Reshaping a minibinder against a bacterial nucleotidyltransferase

The surface that the binder covered on its target, a bacterial nucleotidyltransferase family protein, was made mostly of strands and loops. The strands offered a patch of leucine, isoleucine and valine side chains. Around it lay several acidic residues, a polar loop, and an arginine projecting from a helix.

Target sequence: MAASDLFTRKEQDFLKTLLDEGVEFMVVGLAAAALQGVPAVTQDIDLWFAHRGDEKMIGALRKAGVSYIPPSEHNPPLLVGEAADLFDVVAHMHGLGSFEEERAHAKIVKIGRMNLPVLSLERIIASKEATGRPKDLAILPVLRDALRVID

Starting sequence of the 90-residue binder: SKKFKREIREVLKEDEEFGGLKPKDFSNGKSKKQLIEFTKDVLKKAKDEDDKFFLKDLLKIAKSYTLFSLDLFAIFLIVLVLKKKIEENQ

Predicted structure:
């Protein structure tokens, strides 16, 4: 399965806008696993931003037709806009180092002409182990089997 | 939050009910004031504490930031979804 098959044209344009504007981010979660060849089904595309809510991120989002609603004690961060319908902003990455530390080891997935940074499968597994929710634990065998085959 | 994003999507499809409102319709200070009053009216009707906190946060955002018409439209859509939720649960 080609990585471009995971994203609509609008979604690819959205990601390209973020990259062109110099926004530092990675794709994480099951979408990141799927981009590395894991046969996992997901409808959410989780984005981990280095500087969540800064002017560069917000400006790039607006250029892509997407509004950012910052998180509060009671509400997660929210993206509003057609191109970002399936995209979610990660509030916290359990069990990982800083964004900078994890970005240094990110995988680069090529989609057309863009180079998309993606959290490695090993680190996705580590994060799900640390989070420990039933849904996270349930997918671990699939992720671990995929890691053995892909590596 | 995925269910909530889907509800925003469905609201955007209801062209006839909202008269085909678009981000450009929120391009002036009168639209900002109208949004603030609309949000306050919905907050008055809210009974769920999480809804109240969210509406108060949205109101703060609408008042405190230099916002583009796109952002005001996004706040409007969120408040509209909350209004429908509140009315359905009363």
């Amino acid at each position: 399965m080609a990585a471009s098959d995971l994203f609509t044209r609008k979604e690819q344009d959205f990601l390209k806008t973020l990259l062109d504007e110099g926004v530092e981010f990675m794709v994480v979660g099951l979408a990141a696993a799927a981009l590395q060849g894991v046969p996992a089904v997901t409808q959410d595309i989780d984005l981990w931003f280095a500087h969540r809510g800064d002017e560069k991120m917000i400006g790039a989002l607006r250029k892509a037709g997407v509004s950012y609603i910052p998180p509060s004690e009671h509400n997660p961060p929210l993206l509003v806009g057609e191109a970002a319908d399936l995209f979610d902003v990660v509030a916290h990455m359990h069990g990982l180092g800083s964004f900078e530390e994890e970005r240094a080891h990110a995988k680069i997935v090529k989609i057309g002409r863009m180079n998309l940074p993606v959290l490695s499968l090993e680190r996705i597994i580590a994060s799900k182990e640390a989070t420990g929710r039933p849904k996270d634990l349930a997918i671990l065998p699939v992720l671990r089997d995929a890691l053995r085959v892909i590596d | 939050s995925k269910k909530f994003k889907r509800e925003i999507r469905e609201v955007l499809k209801e062209d006839e009910e909202f008269g085909g409102l678009k981000p450009k319709d929120f391009s002036n200070g009168k639209s900002k004031k109208q949004l603030i009053e609309f949000t306050k009216d919905v907050l008055k009707k809210a009974k769920d504490e999480d809804d109240k906190f969210f509406l108060k946060d949205l109101l703060k955002i609408a008042k405190s930031y230099t916002l583009f018409s796109l952002d005001l439209f996004a706040i409007f859509l969120i408040v509209l979804v909350l209004k429908k939720k509140i009315e359905e649960n009363q």

All structures and outcomes here were computed rather than measured, so experiments might show different effects. Each step mutated the reference, meaning the best design so far, and was compared with it. Mutations always refer to binder residues.

Step 1 introduced D50F/D71N. Binder D50, in helix 4, only grazed target H74, whereas D71, in helix 5, formed a salt bridge with target R62 and hydrogen bonds with S67. Against the target, the variant was predicted to perform far worse than the reference. The model could not place it with confidence. Asparagine lacks the charge that paired with the arginine, which may have mattered, but the bulky new phenylalanine could also have contributed.

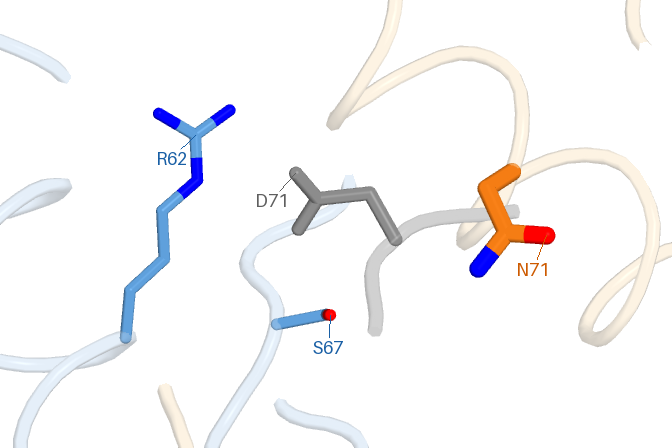
D71N overlaid on the reference pose near target R62 and S67, with the old side chain in gray, the new one in orange and target residues in blue. Dashes in these pictures mark polar contacts in a single prediction; only those that persist from model to model count as bonds in the text.

Step 2 tried K5F/D57F. In helix 1, K5 lay against target L78, hydrogen-bonded to the backbone of A84 and F87, and formed a salt bridge with D88. In helix 4, D57 hydrogen-bonded to target S72. Once the pair was introduced, the predicted interaction weakened sharply, and no reliable binding arrangement emerged. A phenylalanine side chain can supply none of those polar bonds, a plausible cost at either position.

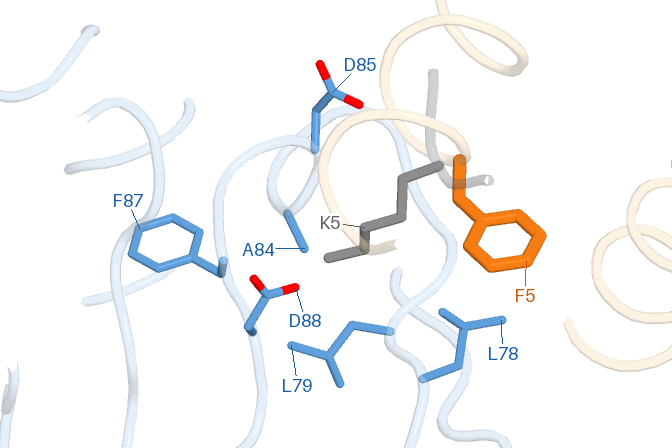
K5F overlaid on the reference pose among target L78, L79, A84, D85, F87 and D88.

Step 3 combined K2N/I61Y. K2, at the start of helix 1, rested on target Q43 and D44 and formed a salt bridge with the latter, while I61, in helix 4, touched target P70. The predictions suggested that these mutations may render the binder more potent, and the variant became the reference. N2 hydrogen-bonded to D44. Y61 kept the contact with P70, reached target I69, and hydrogen-bonded to the backbone of Y68. Elsewhere, binder D57 settled against target S72, while binder L70 and D71 lost their backbone hydrogen bonds to target S67. Tyrosine's combination of a broad ring and a hydroxyl may suit this exposed strand, although neither mutation was tested alone.

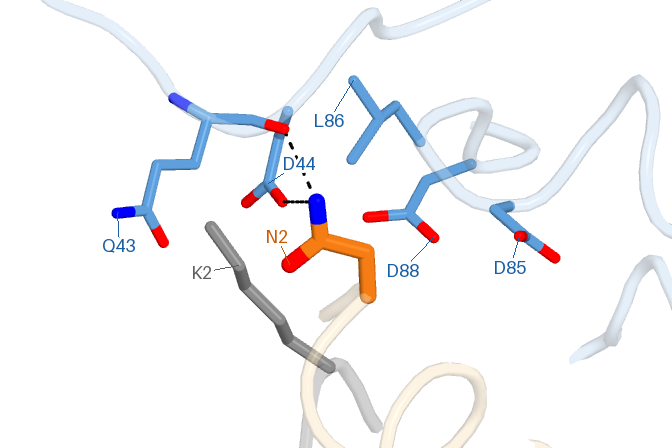
K2N beside target Q43, D44, D85, L86 and D88.

Step 4 made L12E, at a helix 1 position with no lasting target contact. Predicted affinity improved, and the mutation was carried forward. The glutamate made no lasting contact either, so the interface offered no direct explanation.

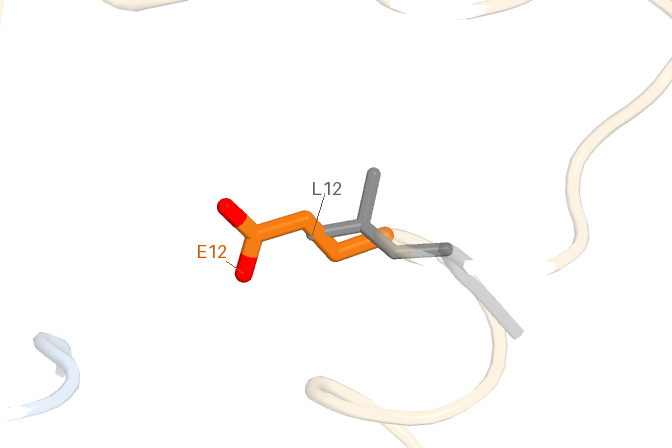
L12E, with no target residue near enough to be drawn.

Step 5 tested R9E. This helix 1 arginine lay against target D85 and formed a salt bridge with it. With the mutation, the design became a much weaker binder in the model, with no dependable placement on the target. Reversing the charge probably turned attraction into repulsion, since this part of the target carries E82 and D88 as well as D85.

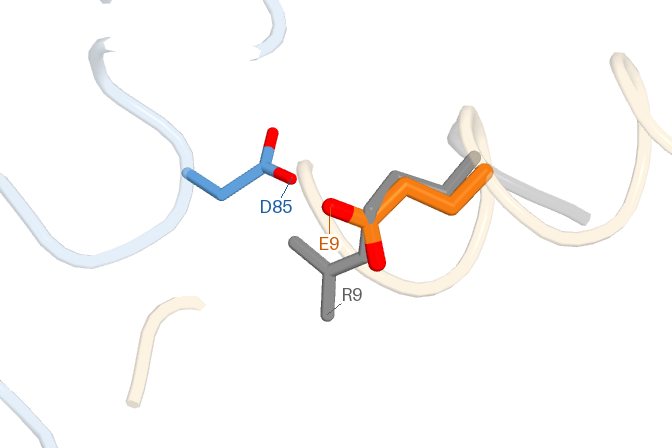
R9E overlaid on the reference pose next to target D85.

Step 6 introduced T66G in the loop before helix 5, where the threonine made a backbone hydrogen bond to target R62. The variant was computed to perform better against the target and became the new reference. Glycine kept the same bond, which needs no side chain. Its greater backbone freedom may have eased the turn of the loop, but the contacts themselves did not account for the gain.

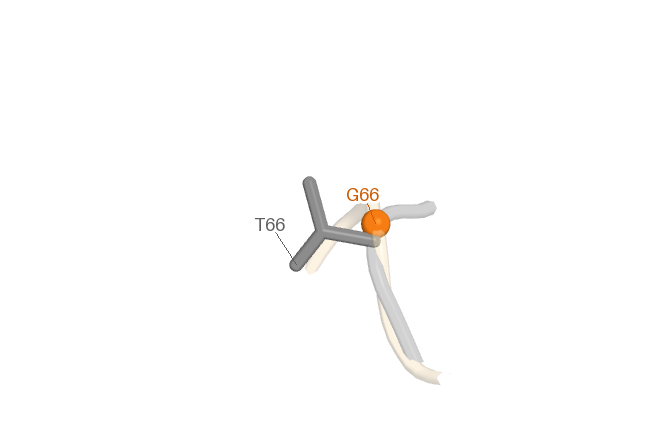
T66G, shown with no target residue in drawing range.

Step 7 lengthened an acidic side chain with D71E. The aspartate held both a salt bridge to target R62 and a hydrogen bond to target S67. Once the mutation was introduced, the modelled interaction weakened greatly. E71 lay against R62 and kept the salt bridge but lost the bond to S67, while binder L70 regained its backbone bond to that serine. Charge alone was therefore not enough. The shorter aspartate probably had the reach needed to engage both partners at once.

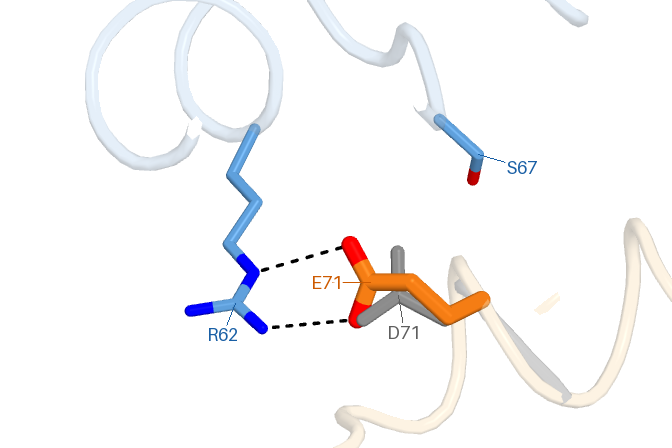
D71E with target R62 and S67.

Step 8 tried F68N, replacing a loop phenylalanine that rested on target R62. The mutation was predicted to leave the binder about equally potent, and it was not kept. Asparagine still touched R62, although binder K5 lost contact with target L78 and binder R9 with target E82. An aromatic ring seemed dispensable at this position.

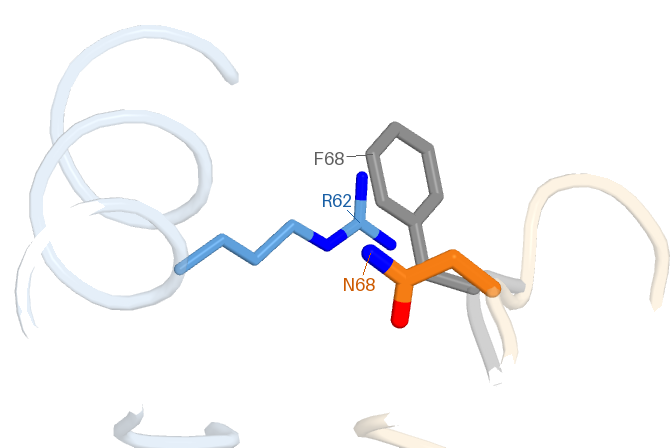
F68N beside target R62.

Step 9 paired F54R/D71E. F54, in helix 4, leaned on target N75, and D71 linked target R62 and S67. Predicted affinity worsened greatly, and the model found no convincing way to dock the variant. Because D71E had been very damaging alone, this result said little about F54R.

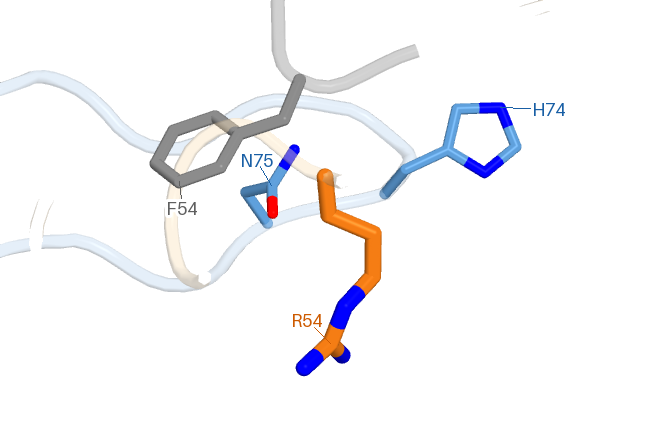
F54R overlaid on the reference pose near target H74 and N75.

Step 10 made F53L/D71E, changing the helix 4 phenylalanine that lay on target H74 along with the aspartate bonded to R62 and S67. The design became a far weaker binder in the prediction. L53 still met H74. As in step 7, E71 kept the salt bridge but missed S67, and binder L70 regained its backbone bond there. The glutamate could have explained the loss by itself, leaving the effect of the leucine unknown.

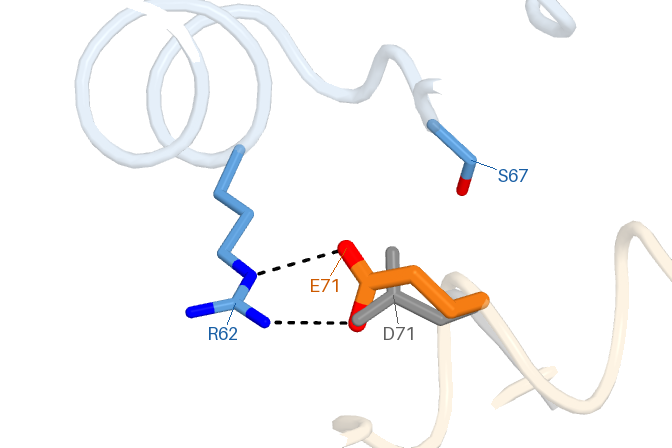
D71E near target R62 and S67.

Step 11 introduced F54R/L70Q. F54 contacted target N75, and L70, in helix 5, nestled against target R62, G65 and V66. Against the target, the variant was expected to perform worse than the reference. R54 touched H74 and N75 and hydrogen-bonded to N75. Q70 retained only G65 as a packing partner but formed hydrogen bonds with S67 and the backbone of V66. The added bonds brought no net gain, perhaps because polar groups must give up bonds to water when they enter an interface.

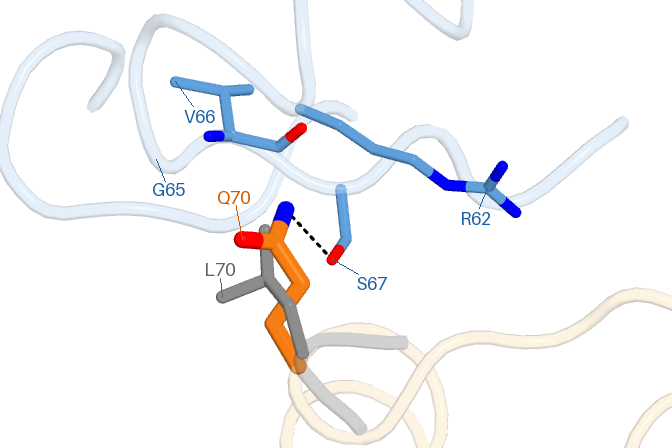
L70Q among target R62, G65, V66 and S67.

Step 12 tested F54R/F68N, replacing the rings that rested on target N75 and R62, respectively. Once both were introduced, the computed interaction weakened severely, and the binder's position became uncertain. F68N alone had made little difference, so suspicion fell on F54R or on the combination.

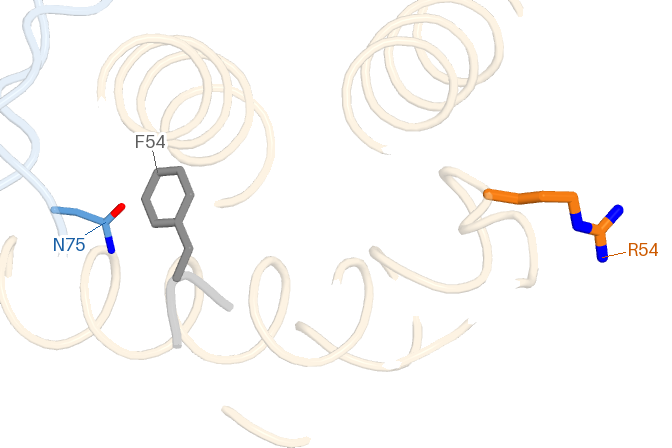
F54R overlaid on the reference pose beside target N75.

Step 13 combined F53N/D71T, altering the ring on target H74 and the aspartate that joined R62 and S67. The model indicated that the pair may render the binder much less potent. N53 still touched H74, but T71 had no salt bridge and reached S67 only through a backbone hydrogen bond. Binder L70 regained its own backbone bond to S67, while binder K5, Y61 and G66 lost backbone-mediated bonds to target L79, Y68 and R62, respectively. The result fitted a need for aspartate at position 71, though F53N may have shared the blame.

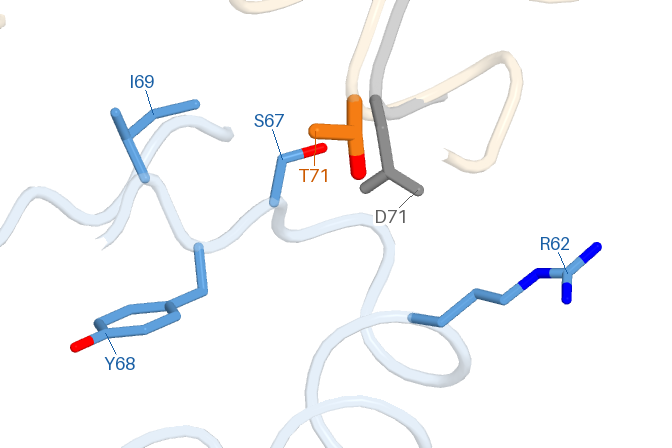
D71T with target R62, S67, Y68 and I69.

Step 14 tried F68N/L70Q. Both original residues lay against target R62, and L70 also touched G65 and V66. Predicted affinity was roughly maintained, and the reference stayed in place. N68 only brushed R62, while Q70 touched G65 and hydrogen-bonded to S67 and the V66 backbone. The new bonds may have offset the lost packing. This tolerance also suggested that F54R was the likelier source of the decline in step 11.

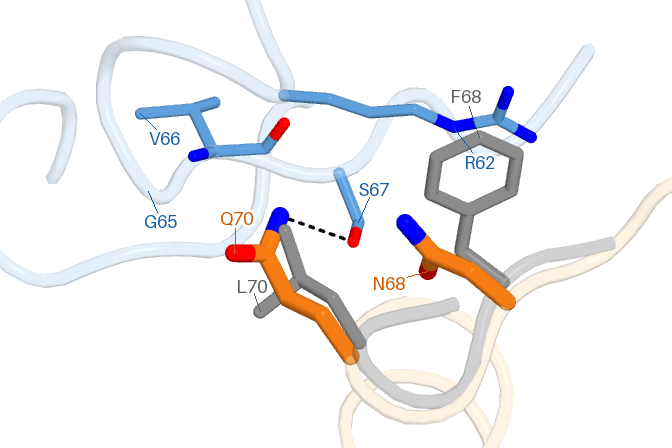
L70Q and F68N near target R62, G65, V66 and S67.

Step 15 made F54R/L55I in helix 4, where F54 rested on target N75 and L55 had no persistent target contact. With these mutations, the design was predicted to be a much weaker binder, and it could not be positioned reliably. Every variant containing F54R had now fallen behind, suggesting that a flexible, charged side chain was a poor substitute for the ring, although F54R was never tested alone.

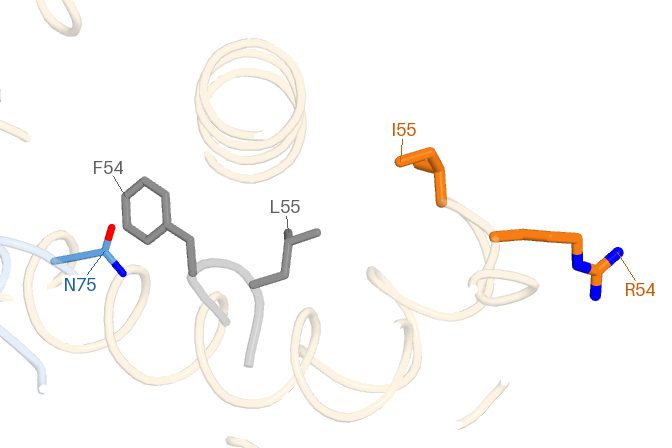
L55I and F54R overlaid on the reference pose near target N75.

The best design overall came from step 6 and carried K2N/L12E/I61Y/T66G. It was predicted to bind far better than the starting design, and its interface was modelled with confidence.

Final sequence: SNKFKREIREVEKEDEEFGGLKPKDFSNGKSKKQLIEFTKDVLKKAKDEDDKFFLKDLLKYAKSYGLFSLDLFAIFLIVLVLKKKIEENQ

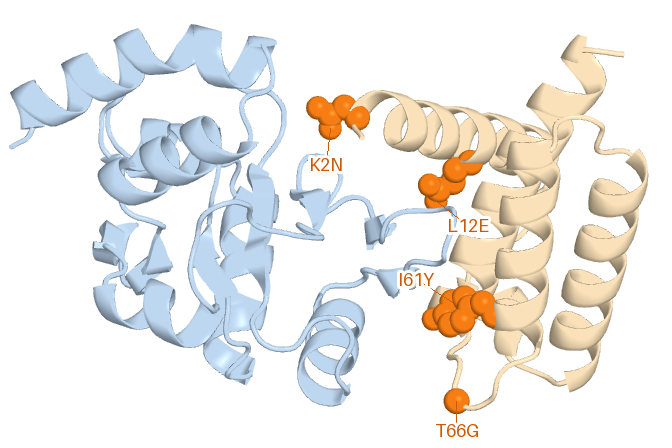
The whole final complex, with the target in pale blue, the binder in pale orange and side chains that differ from the start as orange spheres.

For this target, the predictions favored precisely matched polar anchors around a hydrophobic center. The clearest were an aspartate at binder position 71, engaging target R62 and S67, and an arginine at 9, facing target D85. Binder K5, bonded to target D88 and nearby backbone, and D57, bonded to target S72, also appeared worth keeping, though they were only changed together. Binder F4, I8, A74 and I78 covered the patch formed by target I69, L78 and V80, but were never varied. Binder F53 and F54 lay on target H74 and N75, with the stronger case for retaining the ring at 54.

The predictions also favored tyrosine at binder position 61 together with asparagine at 2, glutamate at 12 and glycine at 66, while positions 68 and 70 tolerated polar replacements without benefit. They argued against an acidic residue at 9, arginine at 54, phenylalanines at 5 and 57 together, and replacing the aspartate at 71, even with a glutamate of the same charge.